The target was a polymerase beta nucleotidyltransferase domain-containing protein from Pseudomonadota, with this sequence: MSEQQPFGLTSDVITKLRAELGRTAHLQRAVVFGSRAKGNYRHGSDIDLALFGSELTDADLLDLEGRIDDLLLPYQVDLCLVDTLESADLLAHIERVGQPLYPAP

The binder was a nanobody, numbered sequentially along its chain, and it started as: QVQLQESGGGLVQPGGSLRLSCAASGSDSDIFYMGWYRQVPGKERELVATIFSSGNTLFADSARGRFTISRGNAKNTVYLQMNNLKPEDTAVYYCWSVFLTLDTGSTWGQGTQVTVSS

The site on the target took in strand residues such as Arg29 and Phe52, loops at Gly53–Ser54 and from Val82 to Ser87, and a helix carrying Ala88, Leu91 and Glu95. All the structures and outcomes here were computed, so they are plausible predictions that no measurement has verified.

A script chose the mutations, always in the binder, and each round was compared with the best design so far, the working design. Both chains happened to have a Phe52 and a Ser54, so keep an eye on whose is whose.

In round one, under Phe32→Trp + Ser54→Asp, the interface was predicted to become far weaker. Binder Phe32 had rested against target Gly53 and Ser54, while the binder's own Ser54 hydrogen-bonded to target Asp83. The variant had no reliable placement, but putting one carboxylate beside another was a plausible cause.

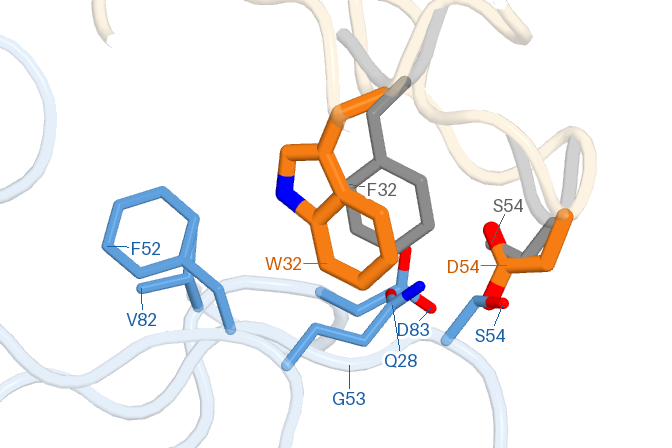
Phe32→Trp + Ser54→Asp overlaid on the earlier pose near target Gly53, Ser54 and Asp83, with old side chains gray, new ones orange and target residues blue. The close-ups each come from a single predicted structure, whose polar contacts are dashed; the discussion ignores those that don't recur across predictions.

With Asn56→Tyr + Phe59→Asn + Gly105→Ser, the modelled complex was much less stable. Binder Asn56 had hydrogen-bonded to the backbone of target Asp83, whereas the other two only grazed the target. Losing that bond may have mattered, though the model could not settle on an arrangement.

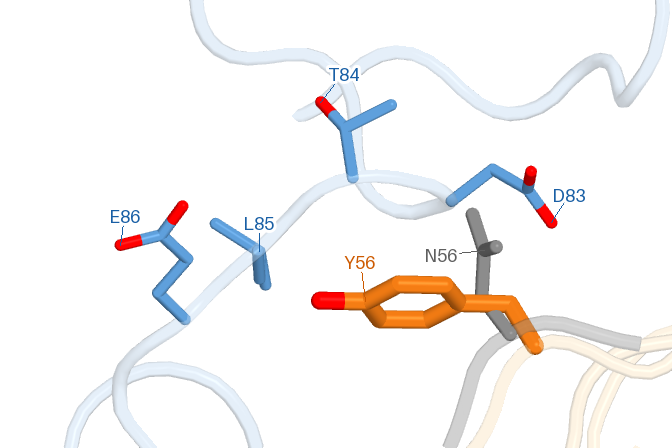
Asn56→Tyr overlaid on the earlier pose beside target Asp83 through Glu86.

The Phe52→Ile + Asn56→Lys variant was expected to bind far more weakly than the working design. The binder's Phe52, in CDR2, had covered target Val82, Asp83 and Leu91. No trustworthy pose emerged; perhaps isoleucine could not replace that broad ring, although the Asn56 bond was disturbed too.

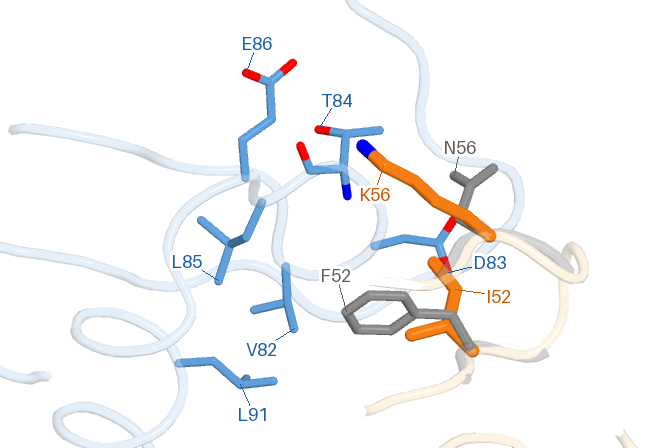
Phe52→Ile + Asn56→Lys overlaid on the earlier pose near target Val82, Asp83 and Leu91.

Round four brought Thr50→Ser + Ser54→Asp + Leu102→Phe, and a far weaker computed interface. Binder Thr50 had leaned on target Leu91, and Leu102 had no lasting partner. The binder's position was unresolved, but serine removed a methyl group, and aspartate again risked repulsion from target Asp83.

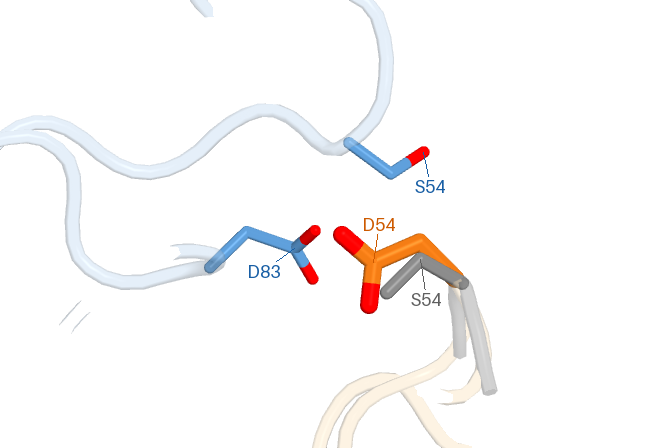
Ser54→Asp overlaid on the earlier pose beside target Ser54 and Asp83.

Once the binder acquired Phe52→Ala + Leu58→Ile, predicted stability fell sharply. Binder Leu58 had lain along target Glu86, Ser87, Ala88 and Leu91, sharing that leucine with binder Phe52. With no dependable pose to inspect, I would suspect the hollow left by removing the ring.

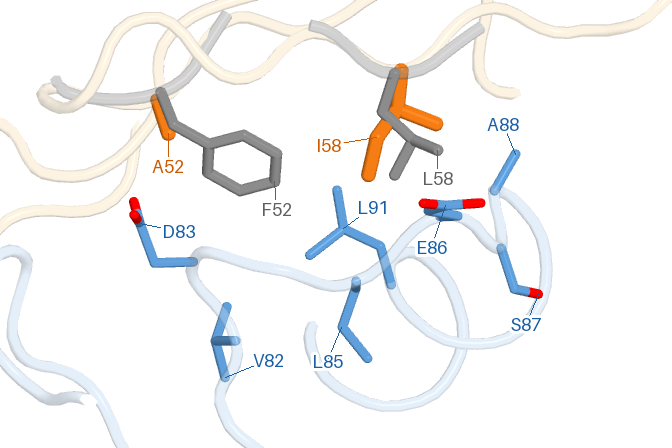
Phe52→Ala + Leu58→Ile near target Val82, Asp83, Ala88 and Leu91.

The Tyr33→Asn + Ser53→Gly + Leu58→Val variant showed far weaker predicted binding. Binder Tyr33, in CDR1, had touched target Phe52 and Val82 and hydrogen-bonded to the Asp83 backbone, while Ser53 made only glancing contact. All three side chains shrank, no credible pose was found, and the blame could not be divided.

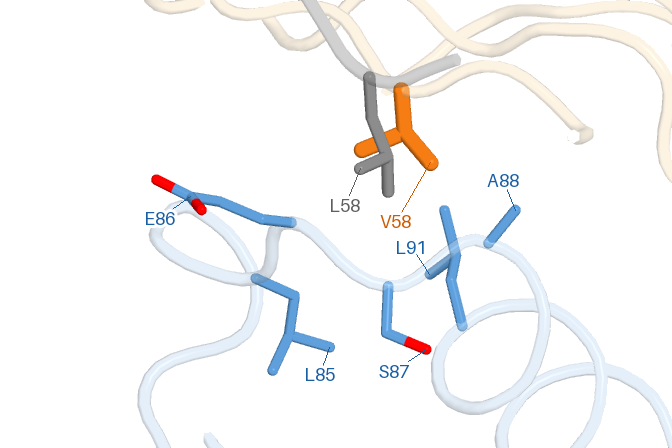
Leu58→Val beside target Glu86, Ser87, Ala88 and Leu91.

Under Phe52→Tyr + Ser54→Ala, in round seven, the modelled interface became weaker. The tyrosine stayed on target Val82 and Asp83 and hydrogen-bonded to the Val82 backbone, but left Leu91. The alanine could not keep serine's bond to target Asp83. A new bond from binder Tyr33 to target Glu95 apparently did not make up for those losses.

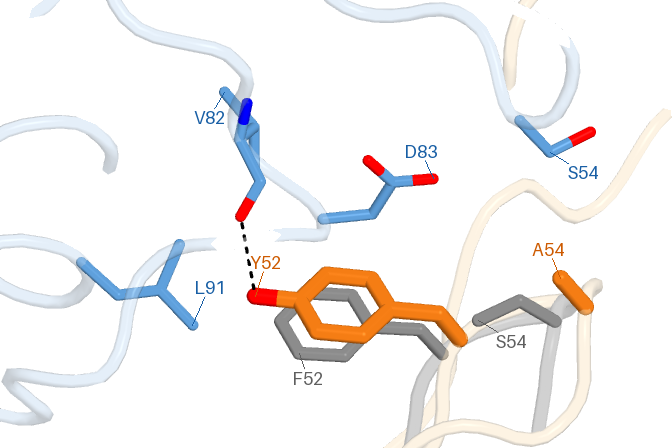
Phe52→Tyr + Ser54→Ala among target Ser54, Val82, Asp83 and Leu91.

With Tyr33→Val + Asn56→Arg + Gly105→Pro, the complex was predicted to be about as stable as before. The arginine hydrogen-bonded to the backbone of target Asp83 and Leu85 and lay against Thr84. The valine gave up tyrosine's contacts, merely brushing target Phe52, and the proline hardly reached the target. Gains and losses may have cancelled, and the starting sequence remained the working design.

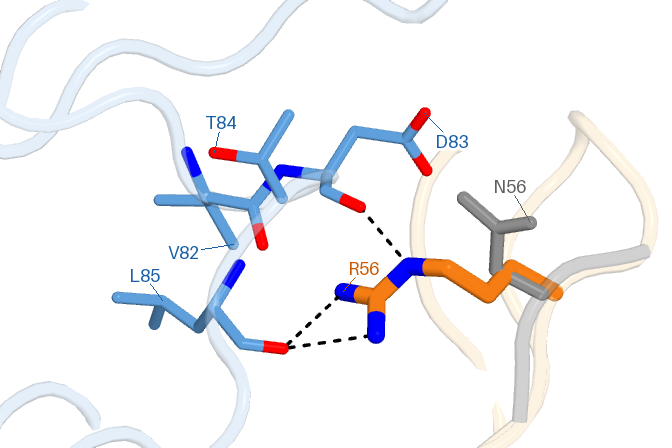
Asn56→Arg beside target Val82, Asp83, Thr84 and Leu85.

The Phe52→Arg + Leu58→Trp variant was expected to bind much more weakly. Both original side chains had sat against target Leu91. The model offered no firm pose, but a charge on that hydrophobic patch, with a bulky ring next door, was probably a poor fit.

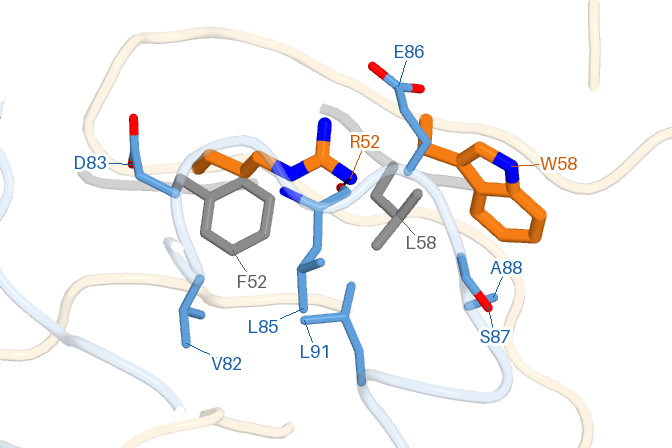
Phe52→Arg + Leu58→Trp near target Val82, Ala88 and Leu91.

In round ten, under Asn56→Arg + Phe99→Gly, the interface was predicted to become stronger. The arginine again reached the backbone of target Asp83 and Leu85 and rested on Thr84; its long, multi-donor side chain seemed well suited to that loop. In CDR3, Gly99 kept phenylalanine's backbone hydrogen bond to target Arg29, which needed no side chain. Binder Phe32 also gained contact with target Asp83, and Leu100 with target Gly53. The mutations shared the credit, and both entered the working design.

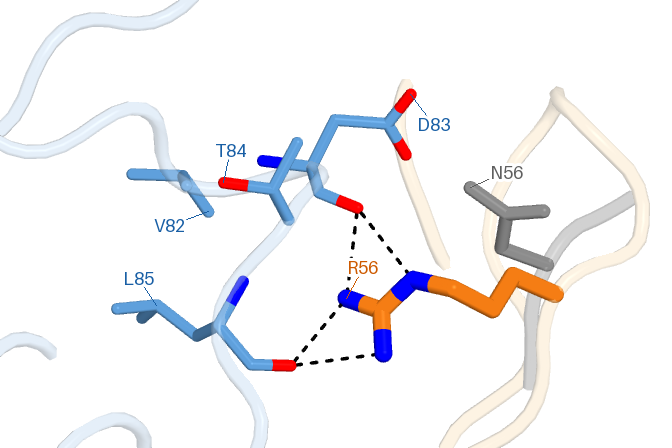
Asn56→Arg alongside target Val82 through Leu85.

When that design acquired Phe32→Tyr + Val98→Leu + Ser106→Asp, the modelled complex became less stable. The tyrosine added hydrogen bonds to target Gly53, Ser54 and Asp83 but lost Val82, and the leucine settled against target Phe52. The aspartate, however, sat near target Glu95, and binder Leu100 lost its backbone bond to target Arg29 and its contact with Gly53. Repulsion and a loosened CDR3 may have outweighed the new bonds.

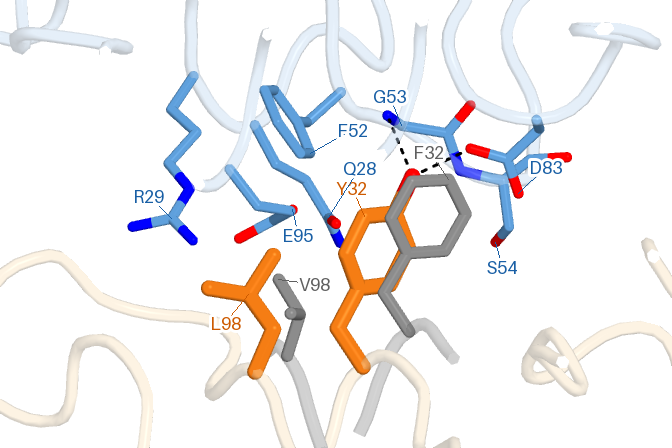
Phe32→Tyr + Val98→Leu near target Phe52, Gly53, Ser54 and Asp83.

The Thr50→Asp + Ser54→Lys + Leu102→Met variant showed far weaker computed binding. The lysine traded the bond to target Asp83 for contacts with target Ser54 and a salt bridge to Glu55. Binder Leu102 by now lay on target Pro100 and Pro103, and methionine kept only Pro100. The aspartate pressed a charge against target Leu91, probably a costly place to shed its water.

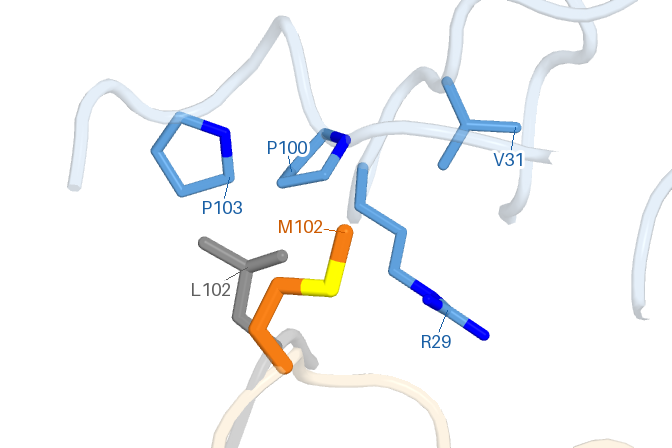
Leu102→Met near target Arg29, Pro100 and Pro103.

Under Leu100→Tyr + Leu102→Pro, in round thirteen, the predicted interface weakened. The tyrosine stayed on target Gln28 and hydrogen-bonded to target Ser54, but leucine's Gly53 contact and backbone bond to Arg29 were gone. The proline reached only target Pro103, so CDR3 seemed to have lost some of its hold on the strands.

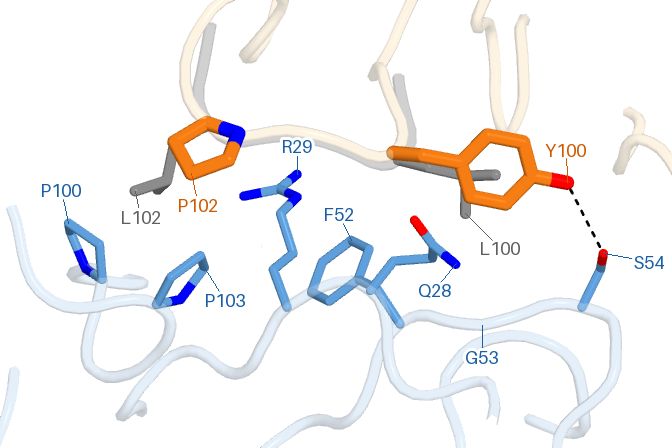
Leu100→Tyr + Leu102→Pro among target Gln28, Arg29, Ser54 and Pro103.

With Ser54→Tyr + Leu102→Pro, the complex was expected to be less stable. The tyrosine lay against target Asp83 and bonded to its backbone in place of serine's bond. The proline again let go of target Pro100, and binder Leu100, although unchanged, lost its bond to target Arg29, hinting that the proline had reshaped the loop.

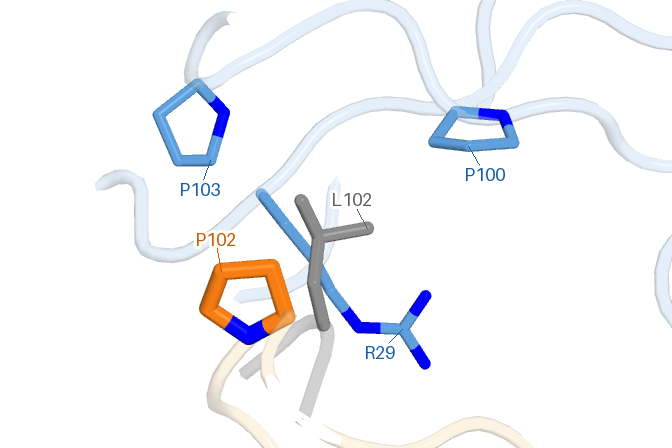
Leu102→Pro beside target Arg29, Pro100 and Pro103.

The Phe32→Leu + Tyr33→Gly + Leu58→Val variant was predicted to bind more strongly than the working design. Leu32 kept target Phe52, Ser54, Val82 and Asp83 within reach, losing Gly53. Gly33 abandoned tyrosine's contacts, by then with target Val82, Leu91 and Glu95, and Val58 retained just target Glu86 and Ala88. Meanwhile, binder Phe52 gained contact with target Leu91, and Trp108 with target Glu95. Smaller side chains may have let those rings settle in, though no mutation was tested alone. All three were carried forward.

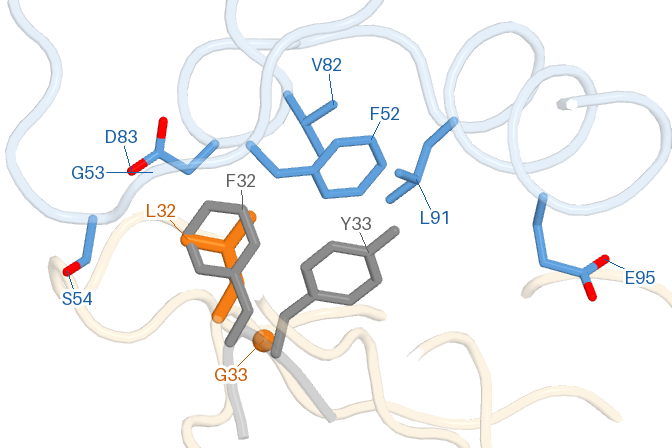
Phe32→Leu + Tyr33→Gly near target Phe52, Val82, Asp83, Leu91 and Glu95.

In round sixteen, under Ser54→Tyr + Val58→Leu, the modelled interface became far weaker. Binder Ser54 now only skimmed target Asp83, and Val58 sat on target Glu86 and Ala88. The variant could not be placed with confidence. Added bulk may have crowded this fit, yet earlier complexes had accommodated each residue, so the contacts left the size of the drop unexplained.

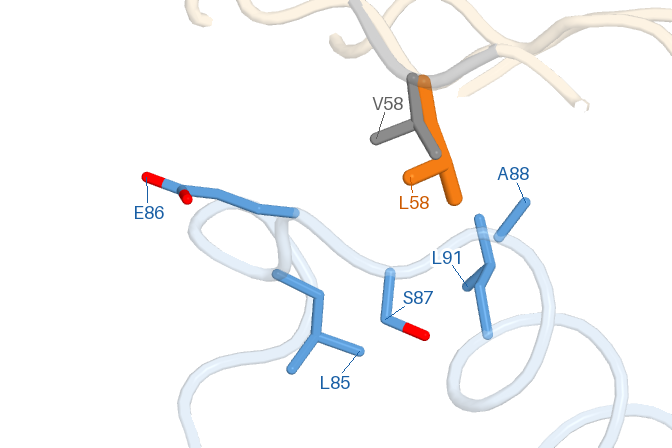
Val58→Leu overlaid on the earlier pose beside target Glu86, Ala88 and Leu91.

When Leu100→Tyr + Leu102→Pro returned on this background, predicted stability was about the same as before. Now the tyrosine spread across target Gln28, Phe52, Gly53 and Ser54, bonding to Asp83 and, through its backbone, to Arg29. The proline touched target Arg29 and Pro103. But binder Leu32, Phe52 and Val98 each lost some packing, apparently evening things out, and the working design stayed. The same pair had hurt earlier, so its effect depended on its surroundings.

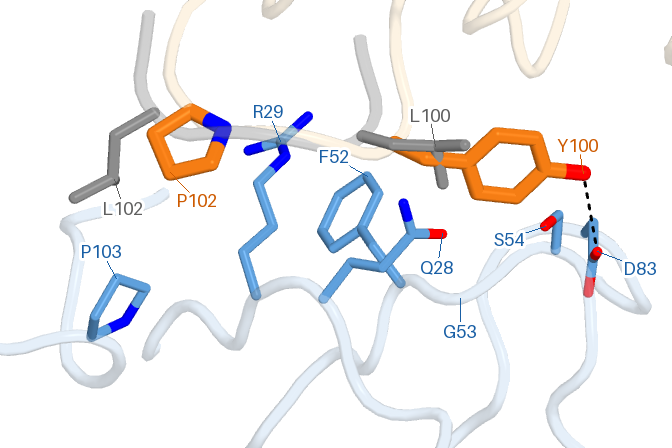
Leu100→Tyr + Leu102→Pro among target Gln28, Arg29, Phe52, Asp83 and Pro103.

The Trp96→Leu + Gly99→Gln + Gly105→Tyr variant was expected to bind far more weakly. The glutamine preserved the backbone bond to target Arg29, and the tyrosine found a broad patch including target Val31, Phe52 and Ile94. However, the leucine lost tryptophan's contact with target Leu91, and binder Leu32 came away from target Ser54, Val82 and Asp83. The new packing seemed to come at the expense of the established fit.

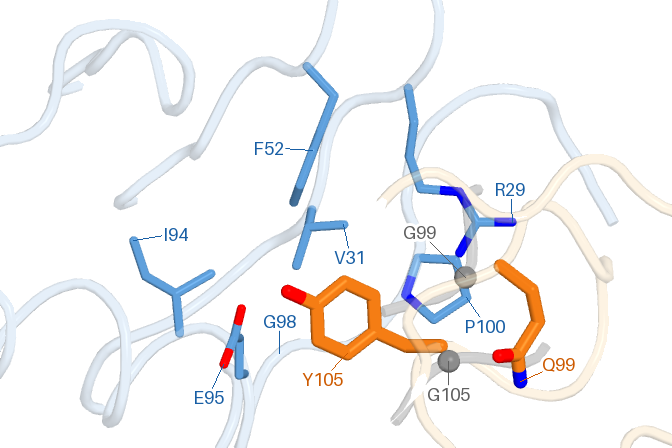
Gly99→Gln + Gly105→Tyr near target Arg29, Val31, Phe52 and Ile94, with the old binder overlaid on the new pose.

Under Ser54→Trp + Gly99→Leu, the predicted interface became much weaker. Large side chains replaced a serine at the edge of target Asp83 and a glycine bonded to target Arg29. Crowding was possible, but without a convincing pose that remained a guess.

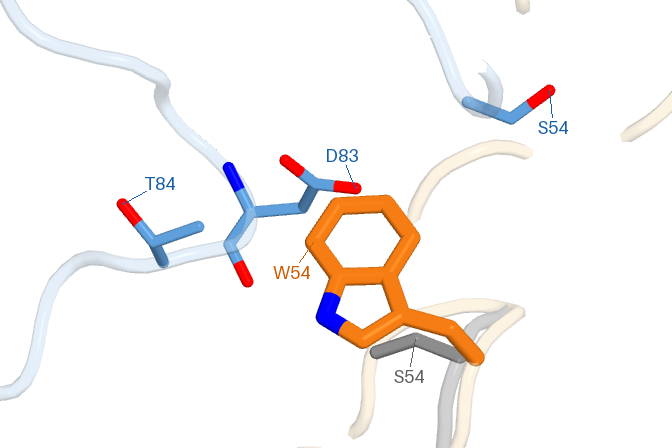
Ser54→Trp overlaid on the earlier pose near target Ser54, Asp83 and Thr84.

The best design overall therefore came from round fifteen, carrying Phe32→Leu + Tyr33→Gly + Asn56→Arg + Leu58→Val + Phe99→Gly. It had a confidently modelled interface and far stronger predicted binding than the start, and its sequence was: QVQLQESGGGLVQPGGSLRLSCAASGSDSDILGMGWYRQVPGKERELVATIFSSGRTVFADSARGRFTISRGNAKNTVYLQMNNLKPEDTAVYYCWSVGLTLDTGSTWGQGTQVTVSS

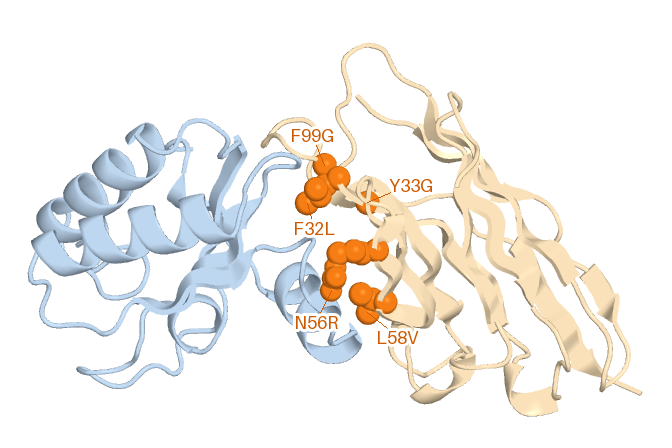
The whole final complex, with the target pale blue, the binder pale orange and side chains that differ from the start as orange spheres.

So what did this target want? Bearing in mind that mutations always came in groups, the predictions favored a hydrophobic center, with binder Phe52 over target Val82 and Leu91, and Leu47, Thr50 and Trp96 also meeting that leucine. Every variant that replaced binder Phe52 fared worse. Binder Leu32 and Val98 covered target Phe52, Trp108 lay against target Glu95, and compact Gly33 and Val58 worked when introduced together with Leu32.

At the edges, the predictions favored arginine at binder position 56, which ended up bonding to the backbone of target Asp83 and Thr84 and forming a salt bridge with Glu86. They favored keeping serine at binder position 54, where every replacement came with a loss. In CDR3, they favored Gly99 with its backbone bond to target Arg29, Leu100 on target Gln28 and Gly53, and Leu102 on target Pro100 and Pro103. They argued against acidic side chains near target Asp83 or Glu95, charges against target Leu91, and extra bulk that gained new contacts by displacing the existing ones.